The target is a bacterial nucleotidyltransferase domain-containing protein.

Target sequence: MVRRKIGLEKILAQFITETKKRIPVQKIILFGSYAKGTPKKWSDIDIAVISPKFADMDDLERIRLLLDCAHRIKCEPPVDIETFGYTPEEYENAGYFEFLGVIKKTGKVIYEN

Starting minibinder: QLRRRLRRFDDGGEDDLEYQLELLYKLLRILHRQFDTFLDTAREVLSNGDSDEETIREAREGYKGYPKNFEKNVEKVVKRILEVFARLLQ

Modelled complex:
């Protein structure tokens, strides 16, 4: 099977569940090729998590927490999930040229508290 | 102590050198995604005849500062990767 379209929603639901177990989640956003509906064979699933808890964390701490969430997801074949953590303040103040600004503008909100 | 409890939290521990490499690789990819996004956005603004003057100014000023910060951050991450890799080879 070349790619598993039917598995995306289950993967996202598992990731949302695992992330909510660990931190308060304001918003989770799917972006990139999967949000556009144009994923290719090697496309990662791109996910941004908005949480006030990230204000207490540096970049590596945010990556570590979200990678642990992604590692808990059960899927066959395994899928690469690229995760990005931001605070609500960073999200609200995201500039036009910033990566988060593009995520805010083009992403699909898949969870909001 | 809190450190002992956090280490036994279900995440594999911070002493795992291979896991540290994975985290550093993810950080490096994030830096590259951020830089690529800036370049794509600036290119669109500067090549698009419909962009207003304030947006064009922001593209030019961001170009002046962004590459320096990117280079500095990449150097830090690469040094960390090489340090972890050297420990792994022992």
């Amino acid at each position: 099977m070349v790619r598993r379209k039917i598995g995306l929603e289950k993967i996202l639901a598992q990731f949302i569940t695992e992330t909510k177990k660990r931190i308060p989640v304001q918003k989770i956003i799917l972006f990139g090729s999967y949000a556009k509906g144009t994923p290719k064979k090697w496309s990662d699933i791109d996910i941004a998590v908005i949480s006030p808890k990230f204000a207490d964390m540096d970049d590596l701490e945010r990556i570590r927490l979200l990678l642990d969430c992604a590692h808990r997801i059960k899927c066959e074949p395994p899928v690469d999930i690229e995760t990005f953590g931001y605070t609500p303040e960073e999200y609200e103040n995201a500039g036009y040229f910033e990566f988060l600004g593009v995520i805010k503008k083009t992403g699909k909100v898949i969870y909001e508290n | 102590q809190l450190r002992r409890r956090l280490r036994r939290f279900d995440d594999g521990g911070e002493d795992d050198l291979e896991y540290q490499l994975e985290l550093l690789y993810k950080l490096l990819r994030i830096l590259h995604r951020q830089f690529d996004t800036f370049l794509d956005t600036a290119r669109e603004v500067l090549s698009n005849g419909d962009s207003d003057e304030e947006t064009i100014r922001e593209a030019r000023e961001g170009y002046k500062g962004y590459p320096k910060n990117f280079e500095k951050n990449v150097e830090k991450v690469v040094k960390r990767i090489l340090e972890v890799f050297a420990r792994l080879l022992q």

All structures and outcomes here come from computed predictions of the interface, not from measurement.

The first round applies L23F+R29Y+E58I to the starting binder, the initial reference. On binder helix 2, L23 lies against target I63, R64 and L67, and R29 forms salt bridges with target D44 and E82; on helix 3, E58 touches target F97. The predicted loss is large. No reliable pose emerges, so the cause is unclear, though tyrosine cannot supply arginine's charge.

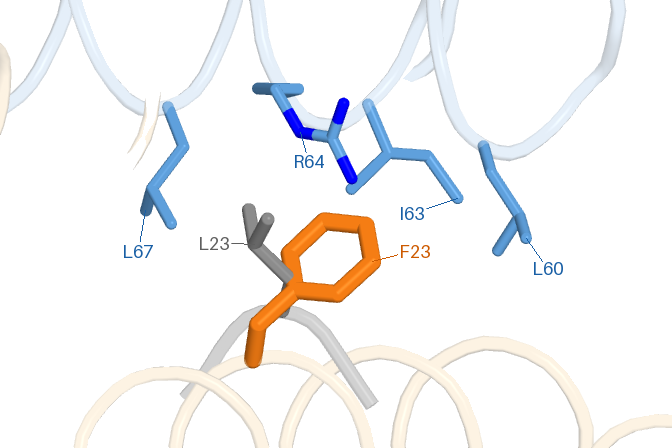
L23F near target L60, I63, R64 and L67, with the old side chain gray, the new one orange and target residues blue. These views use one predicted model apiece and draw its polar contacts as dashes; the text follows the consensus of the predictions, so the two can differ.

Y19L+E22D+R29Q+R33F alters helix 2, where Y19 hydrogen-bonds to target D68, E22 to target H71, and the arginines pair with target D44, D46 and E82. It is inferior by the score. The binder shifts, and of the new residues only F33 holds contact, with target F84 and F99. That packing probably cannot make up for the missing polar bonds.

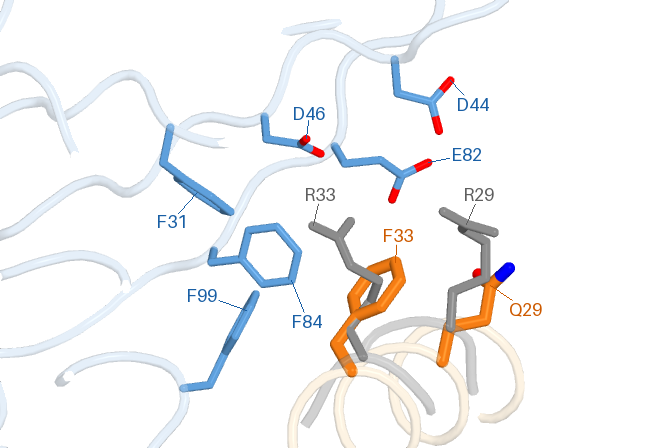
R33F+R29Q among target D44, D46, E82, F84 and F99.

D10R+G12M+L23A+Q34I replaces two residues without steady contacts, along with L23 and with Q34, which rests on target F99. The set is predicted to diminish binding. I34 still meets F99, while A23 only grazes the target helix. The contacts single out no culprit.

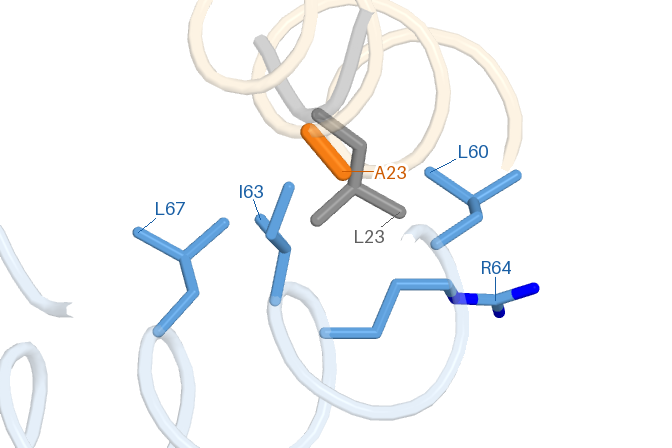
L23A facing target L60, I63, R64 and L67.

Next comes E22Q+K26I+R29P+E58R. K26 lies across target I63 and L67, while the others touch target H71, the D44/E82 pair and F97, respectively. By the model, this variant is far less likely to bind, and it has no dependable pose. Proline plausibly disrupts helix 2 as well as removing a charge.

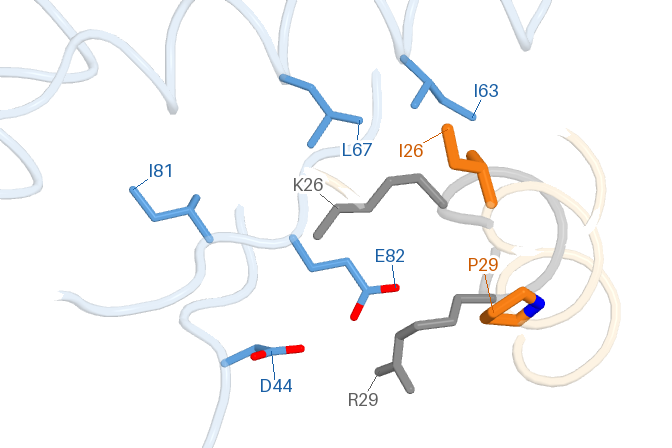
K26I+R29P with target D44, I63, L67 and E82.

In D10S+Y19F+L24A+A59M, loop residue D10 has no partner, Y19 covers target R64, L67 and H71 while bonding to D68, L24 meets target L60, and A59 meets target F97. A predicted loss follows. F19 retains only R64, A24 loses contact, and M59 stays on F97 as binder E58 leaves it. Either thinner packing or crowding could be responsible.

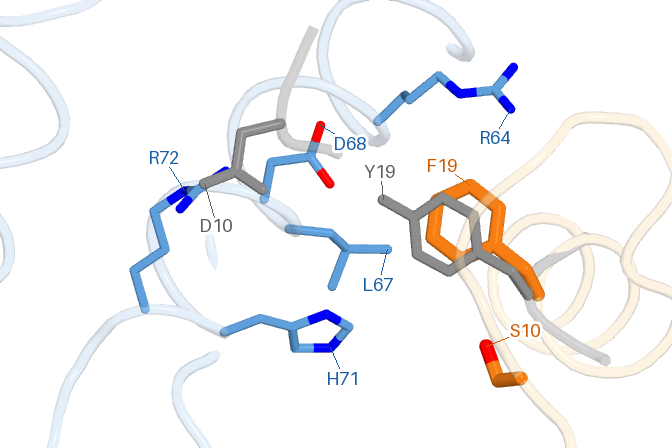
Y19F+D10S, shown with target R64, L67, D68 and H71.

D10Q+R29S+R33H+T41M changes the same loop position, both salt-bridging arginines, and T41, which sits on target Y96 and F97. It is inferior to the reference by the score. S29 hydrogen-bonds to target E82, H33 contacts target F84 and F99, and M41 adds target V102. The vanished salt bridges likely outweigh these contacts.

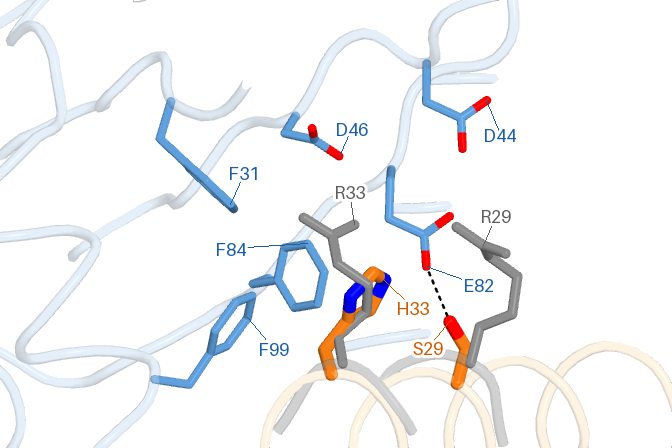
R33H+R29S beside target D44, D46, E82, F84 and F99.

E22Y+R33H replaces the hydrogen-bond partner of target H71 and the salt-bridge partner of target D46. Binding is predicted to diminish. Y22 merely brushes target L67 and H71, and binder Y19 loses its hydrogen bond. H33 reaches target F84 and F99, but a mostly neutral histidine is probably a poor match for D46.

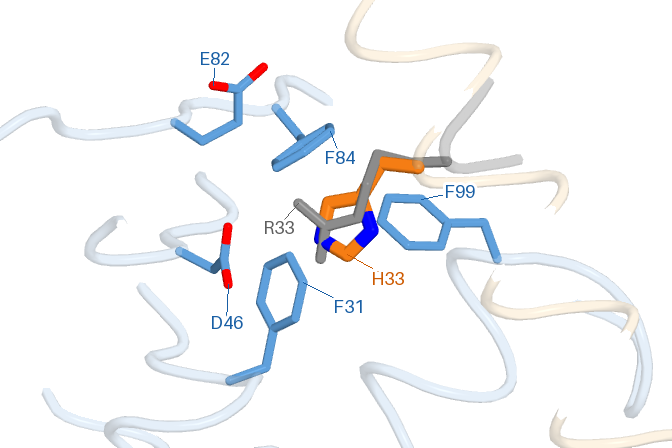
R33H near target D46, F84 and F99.

D11N+E22Q+E58S involves D11, which has no steady contact, E22 at target L67 and H71, and E58 at target F97. The model rates it less likely to bind. Q22 and S58 hardly reach the target, and the hydrogen bonds to target H71 and D68 disappear, suggesting that both ends of the interface loosen.

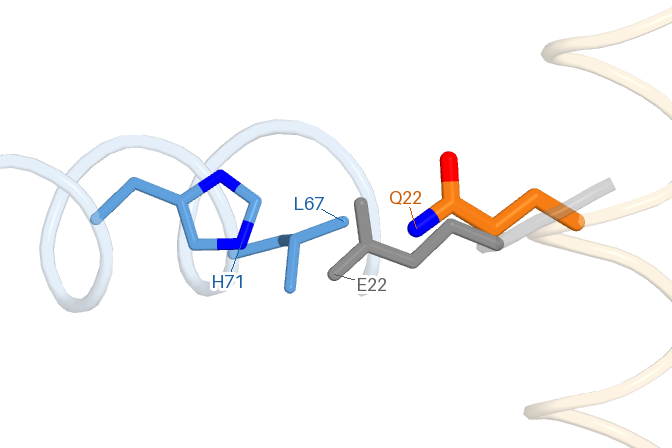
E22Q beside target L67 and H71.

V45L+A59M enlarges two residues that touch target F97 from different helices. The result is a predicted loss. M59 keeps its contact, but L45 does not. Space around this ring may be limited.

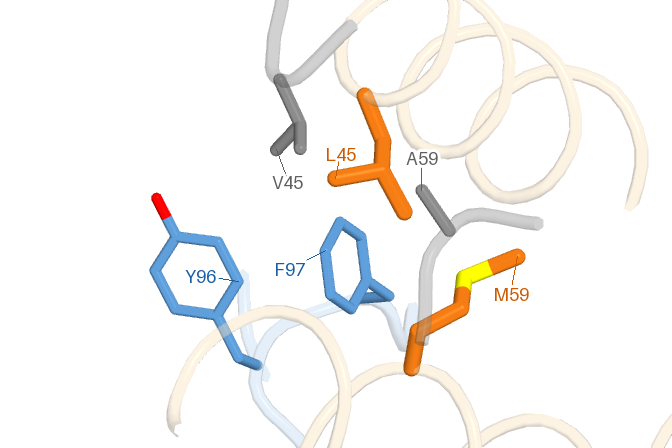
V45L+A59M around target Y96 and F97.

Y19F+A42V+R80M+L82E removes the hydroxyl bonded to target D68. A42 and R80 only skim target F97 and L60, respectively, and binder L82 has no partner. Predicted binding is essentially unchanged, and the reference stays. In a shifted pose, F19 preserves the ring's packing and M80 meets L60, while V42 has no steady contact. Gains and losses elsewhere appear to cancel.

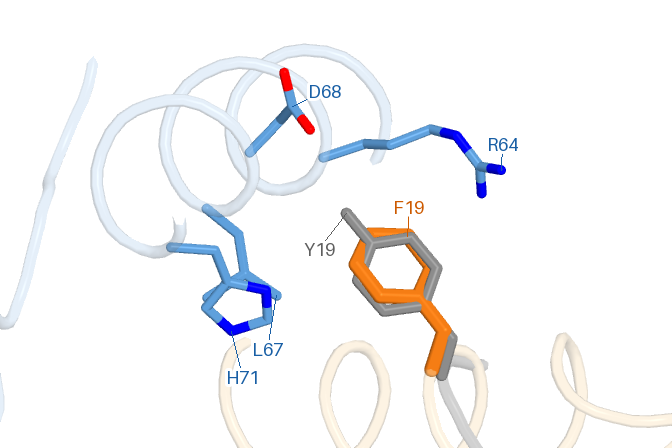
Y19F against target R64, L67, D68 and H71.

L31Y+T55L pairs a helix 2 position lacking steady contact with a helix 3 position on target F97. It is predicted to boost binding and becomes the reference. L55 spans target Y96 and F97, whereas Y31 just grazes target D59. Leucine's larger nonpolar surface plausibly suits the aromatic pair, though neither replacement is tested alone.

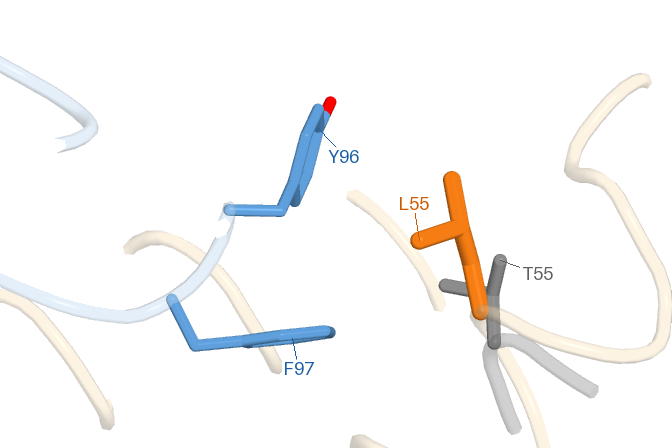
T55L next to target Y96 and F97.

L23A+R29K trims the leucine on target I63 and R64 and exchanges the arginine at target D44 and E82. By the score it is about level with the reference, and it is not kept. K29 maintains both salt bridges, while A23 makes only light contact. Charge seems to be what matters at 29, and bulk looks dispensable at 23.

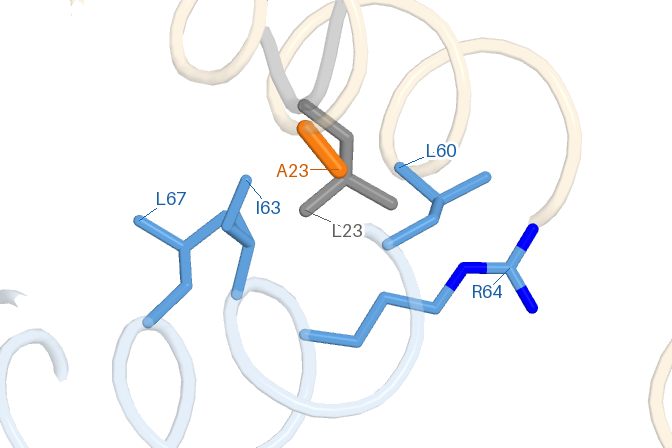
L23A alongside target L60, I63, R64 and L67.

In L2W+L24F+T37I, L2 on helix 1 has no partner, L24 now skims target L60, and T37 rests on target F99 and V102. The variant is inferior by the score. I37 keeps those neighbors, and neither new aromatic residue engages the target. The contacts leave the loss unexplained.

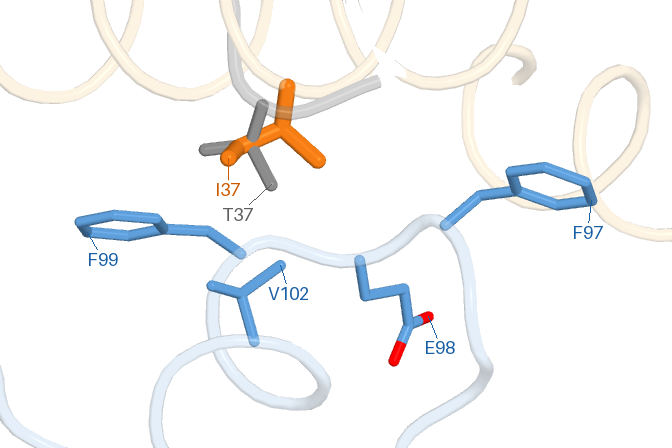
T37I near target F97, E98, F99 and V102.

Q20E+I30M+T41L+A42V runs along helix 2. Q20 has no steady contact, I30 meets target I63 and F84, T41 meets target Y96 and F97, and A42 brushes F97. A predicted gain makes this the reference. M30 additionally reaches target D59, L41 retains both rings, V42 settles onto F97, and binder V45 picks up Y96. Fuller nonpolar packing is a likely reason, with the credit undivided among the replacements.

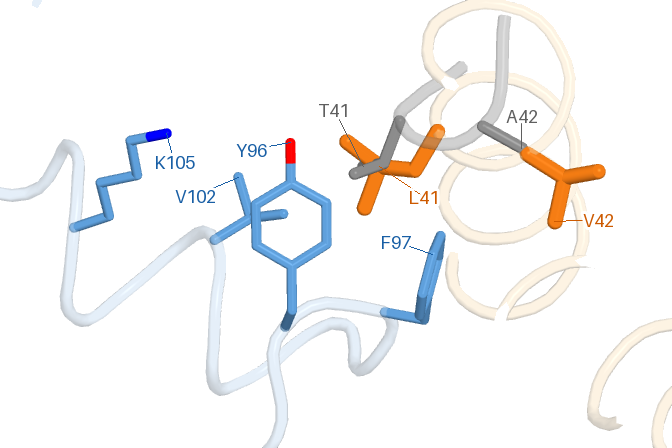
T41L+A42V with target Y96, F97 and V102.

V45F+A59D changes the valine on target Y96 and F97 and the alanine on F97. The design is less likely to bind, by the model. Both new side chains scarcely touch F97. Phenylalanine may be too bulky here, and a carboxylate is poorly suited to an aromatic face.

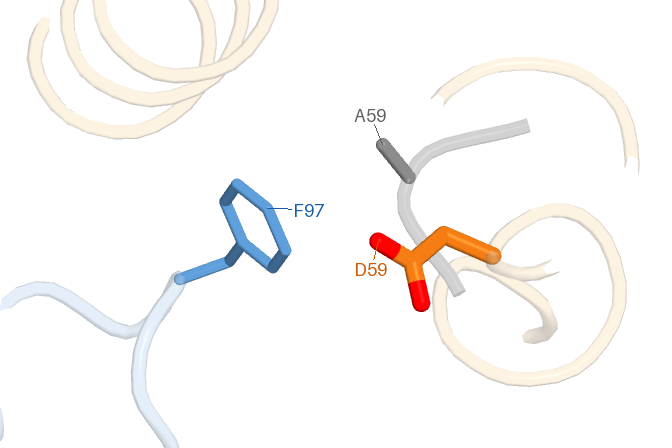
A59D by target F97, with the old binder laid onto the new pose.

Y19S+R29M+A59V acts on Y19 at target L67, D68 and H71, R29 at target D44 and E82, and A59 at target F97. It is far inferior by the score. The binder moves, S19 and V59 lose contact, and M29 only grazes E82. Losing a ring and a charge together probably removes two anchors.

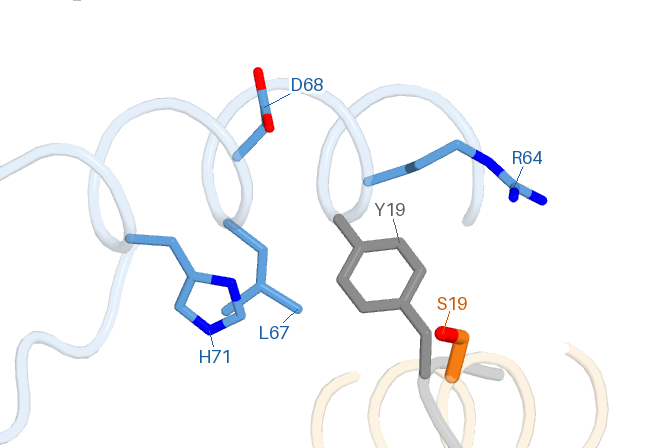
Y19S facing target R64, L67, D68 and H71.

Q34L+V45F replaces the glutamine on target F99 and the valine on target Y96 and F97. This round is predicted to diminish binding. L34 stays on F99, but F45 holds only F97, which binder E58 no longer touches. This again suggests that position 45 has little room beyond valine.

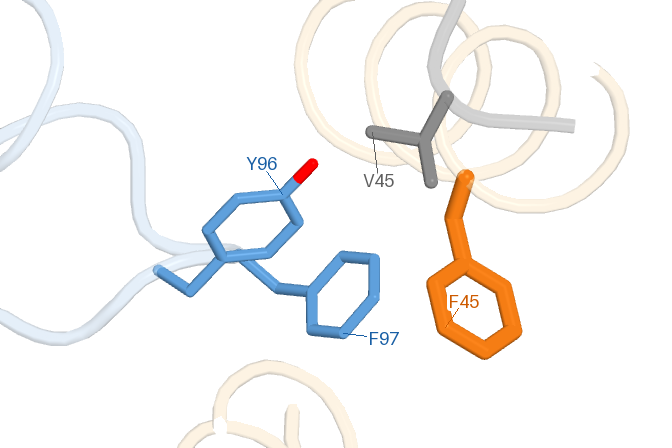
V45F beside target Y96 and F97.

In E14R+Y19F+L23A, E14 has no partner, Y19 touches target L67 and H71 and bonds to D68, and L23 lies on target I63, R64 and L67. The combination is superior by the score and becomes the reference. F19 lies against R64, L67, D68 and H71, A23 makes light contact, R14 makes no steady one, and binder L24 meets target L60. The helices may seat together better, but Y19F and L23A each appear in earlier losses and ties, so any benefit seems to depend on context.

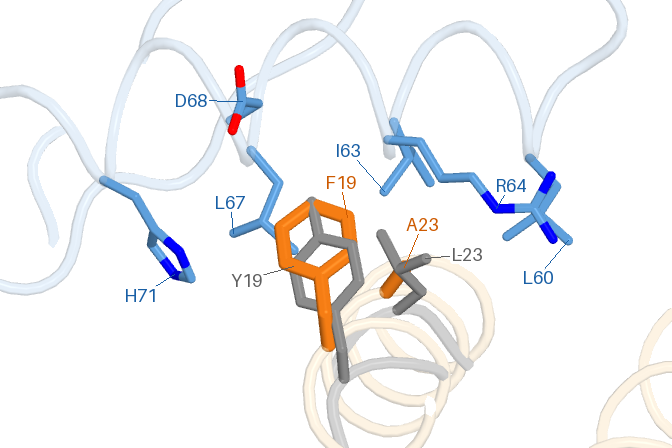
Y19F+L23A along target L60, I63, R64, L67, D68 and H71.

R5I+R29K+F85E changes two residues without steady contacts and the arginine paired with target D44 and E82. There is no clear predicted gain or loss, so the reference stands. K29 preserves both salt bridges, again implying that either positive side chain serves.

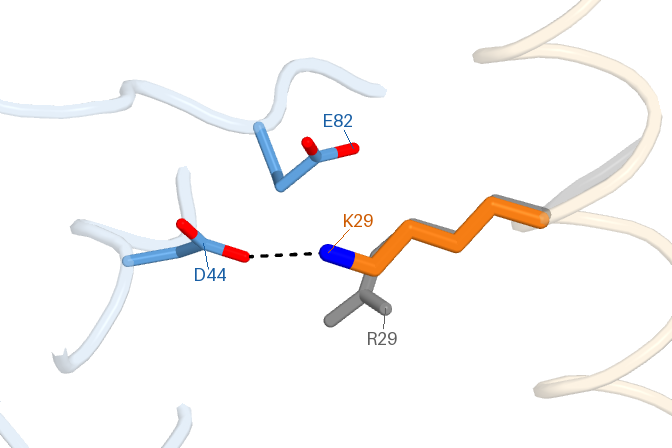
R29K with target D44 and E82.

The best design carries L31Y+T55L, Q20E+I30M+T41L+A42V and E14R+Y19F+L23A. It is far superior to the start by the score, and its interface is confidently predicted.

Final sequence: QLRRRLRRFDDGGRDDLEFELEALYKLLRMYHRQFDTFLDLVREVLSNGDSDEELIREAREGYKGYPKNFEKNVEKVVKRILEVFARLLQ

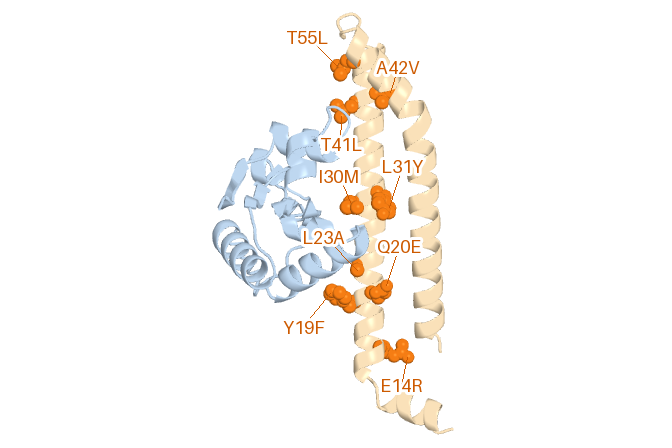
The final complex, with the target pale blue, the binder pale orange and side chains that differ from the start as orange spheres.

The predictions favor a binder that matches three parts of this target. The acidic patch of target D44, D46 and E82 calls for positive charge: arginine or lysine at binder position 29 and arginine at 33, supported by K26 pairing with target D80 and E82. Target Y96 and F97 favor a close, mostly nonpolar surround of binder F38, L41, V42, V45, L55 and a small A59, with E58 alongside. The target helix from D59 to H71 suits an aromatic ring at binder position 19, nonpolar L24, L27 and M30, and either alanine or leucine at 23. Along it, binder E22 hydrogen-bonds to target H71, and in the final model E20 pairs with target R64 and Y31 bonds to target D59.

The predictions disfavor designs that remove the charge at binder positions 29 or 33, put proline in helix 2, drop the ring at 19, replace E22, or enlarge V45 or A59. Each of these preferences is inferred from replacements made in combination.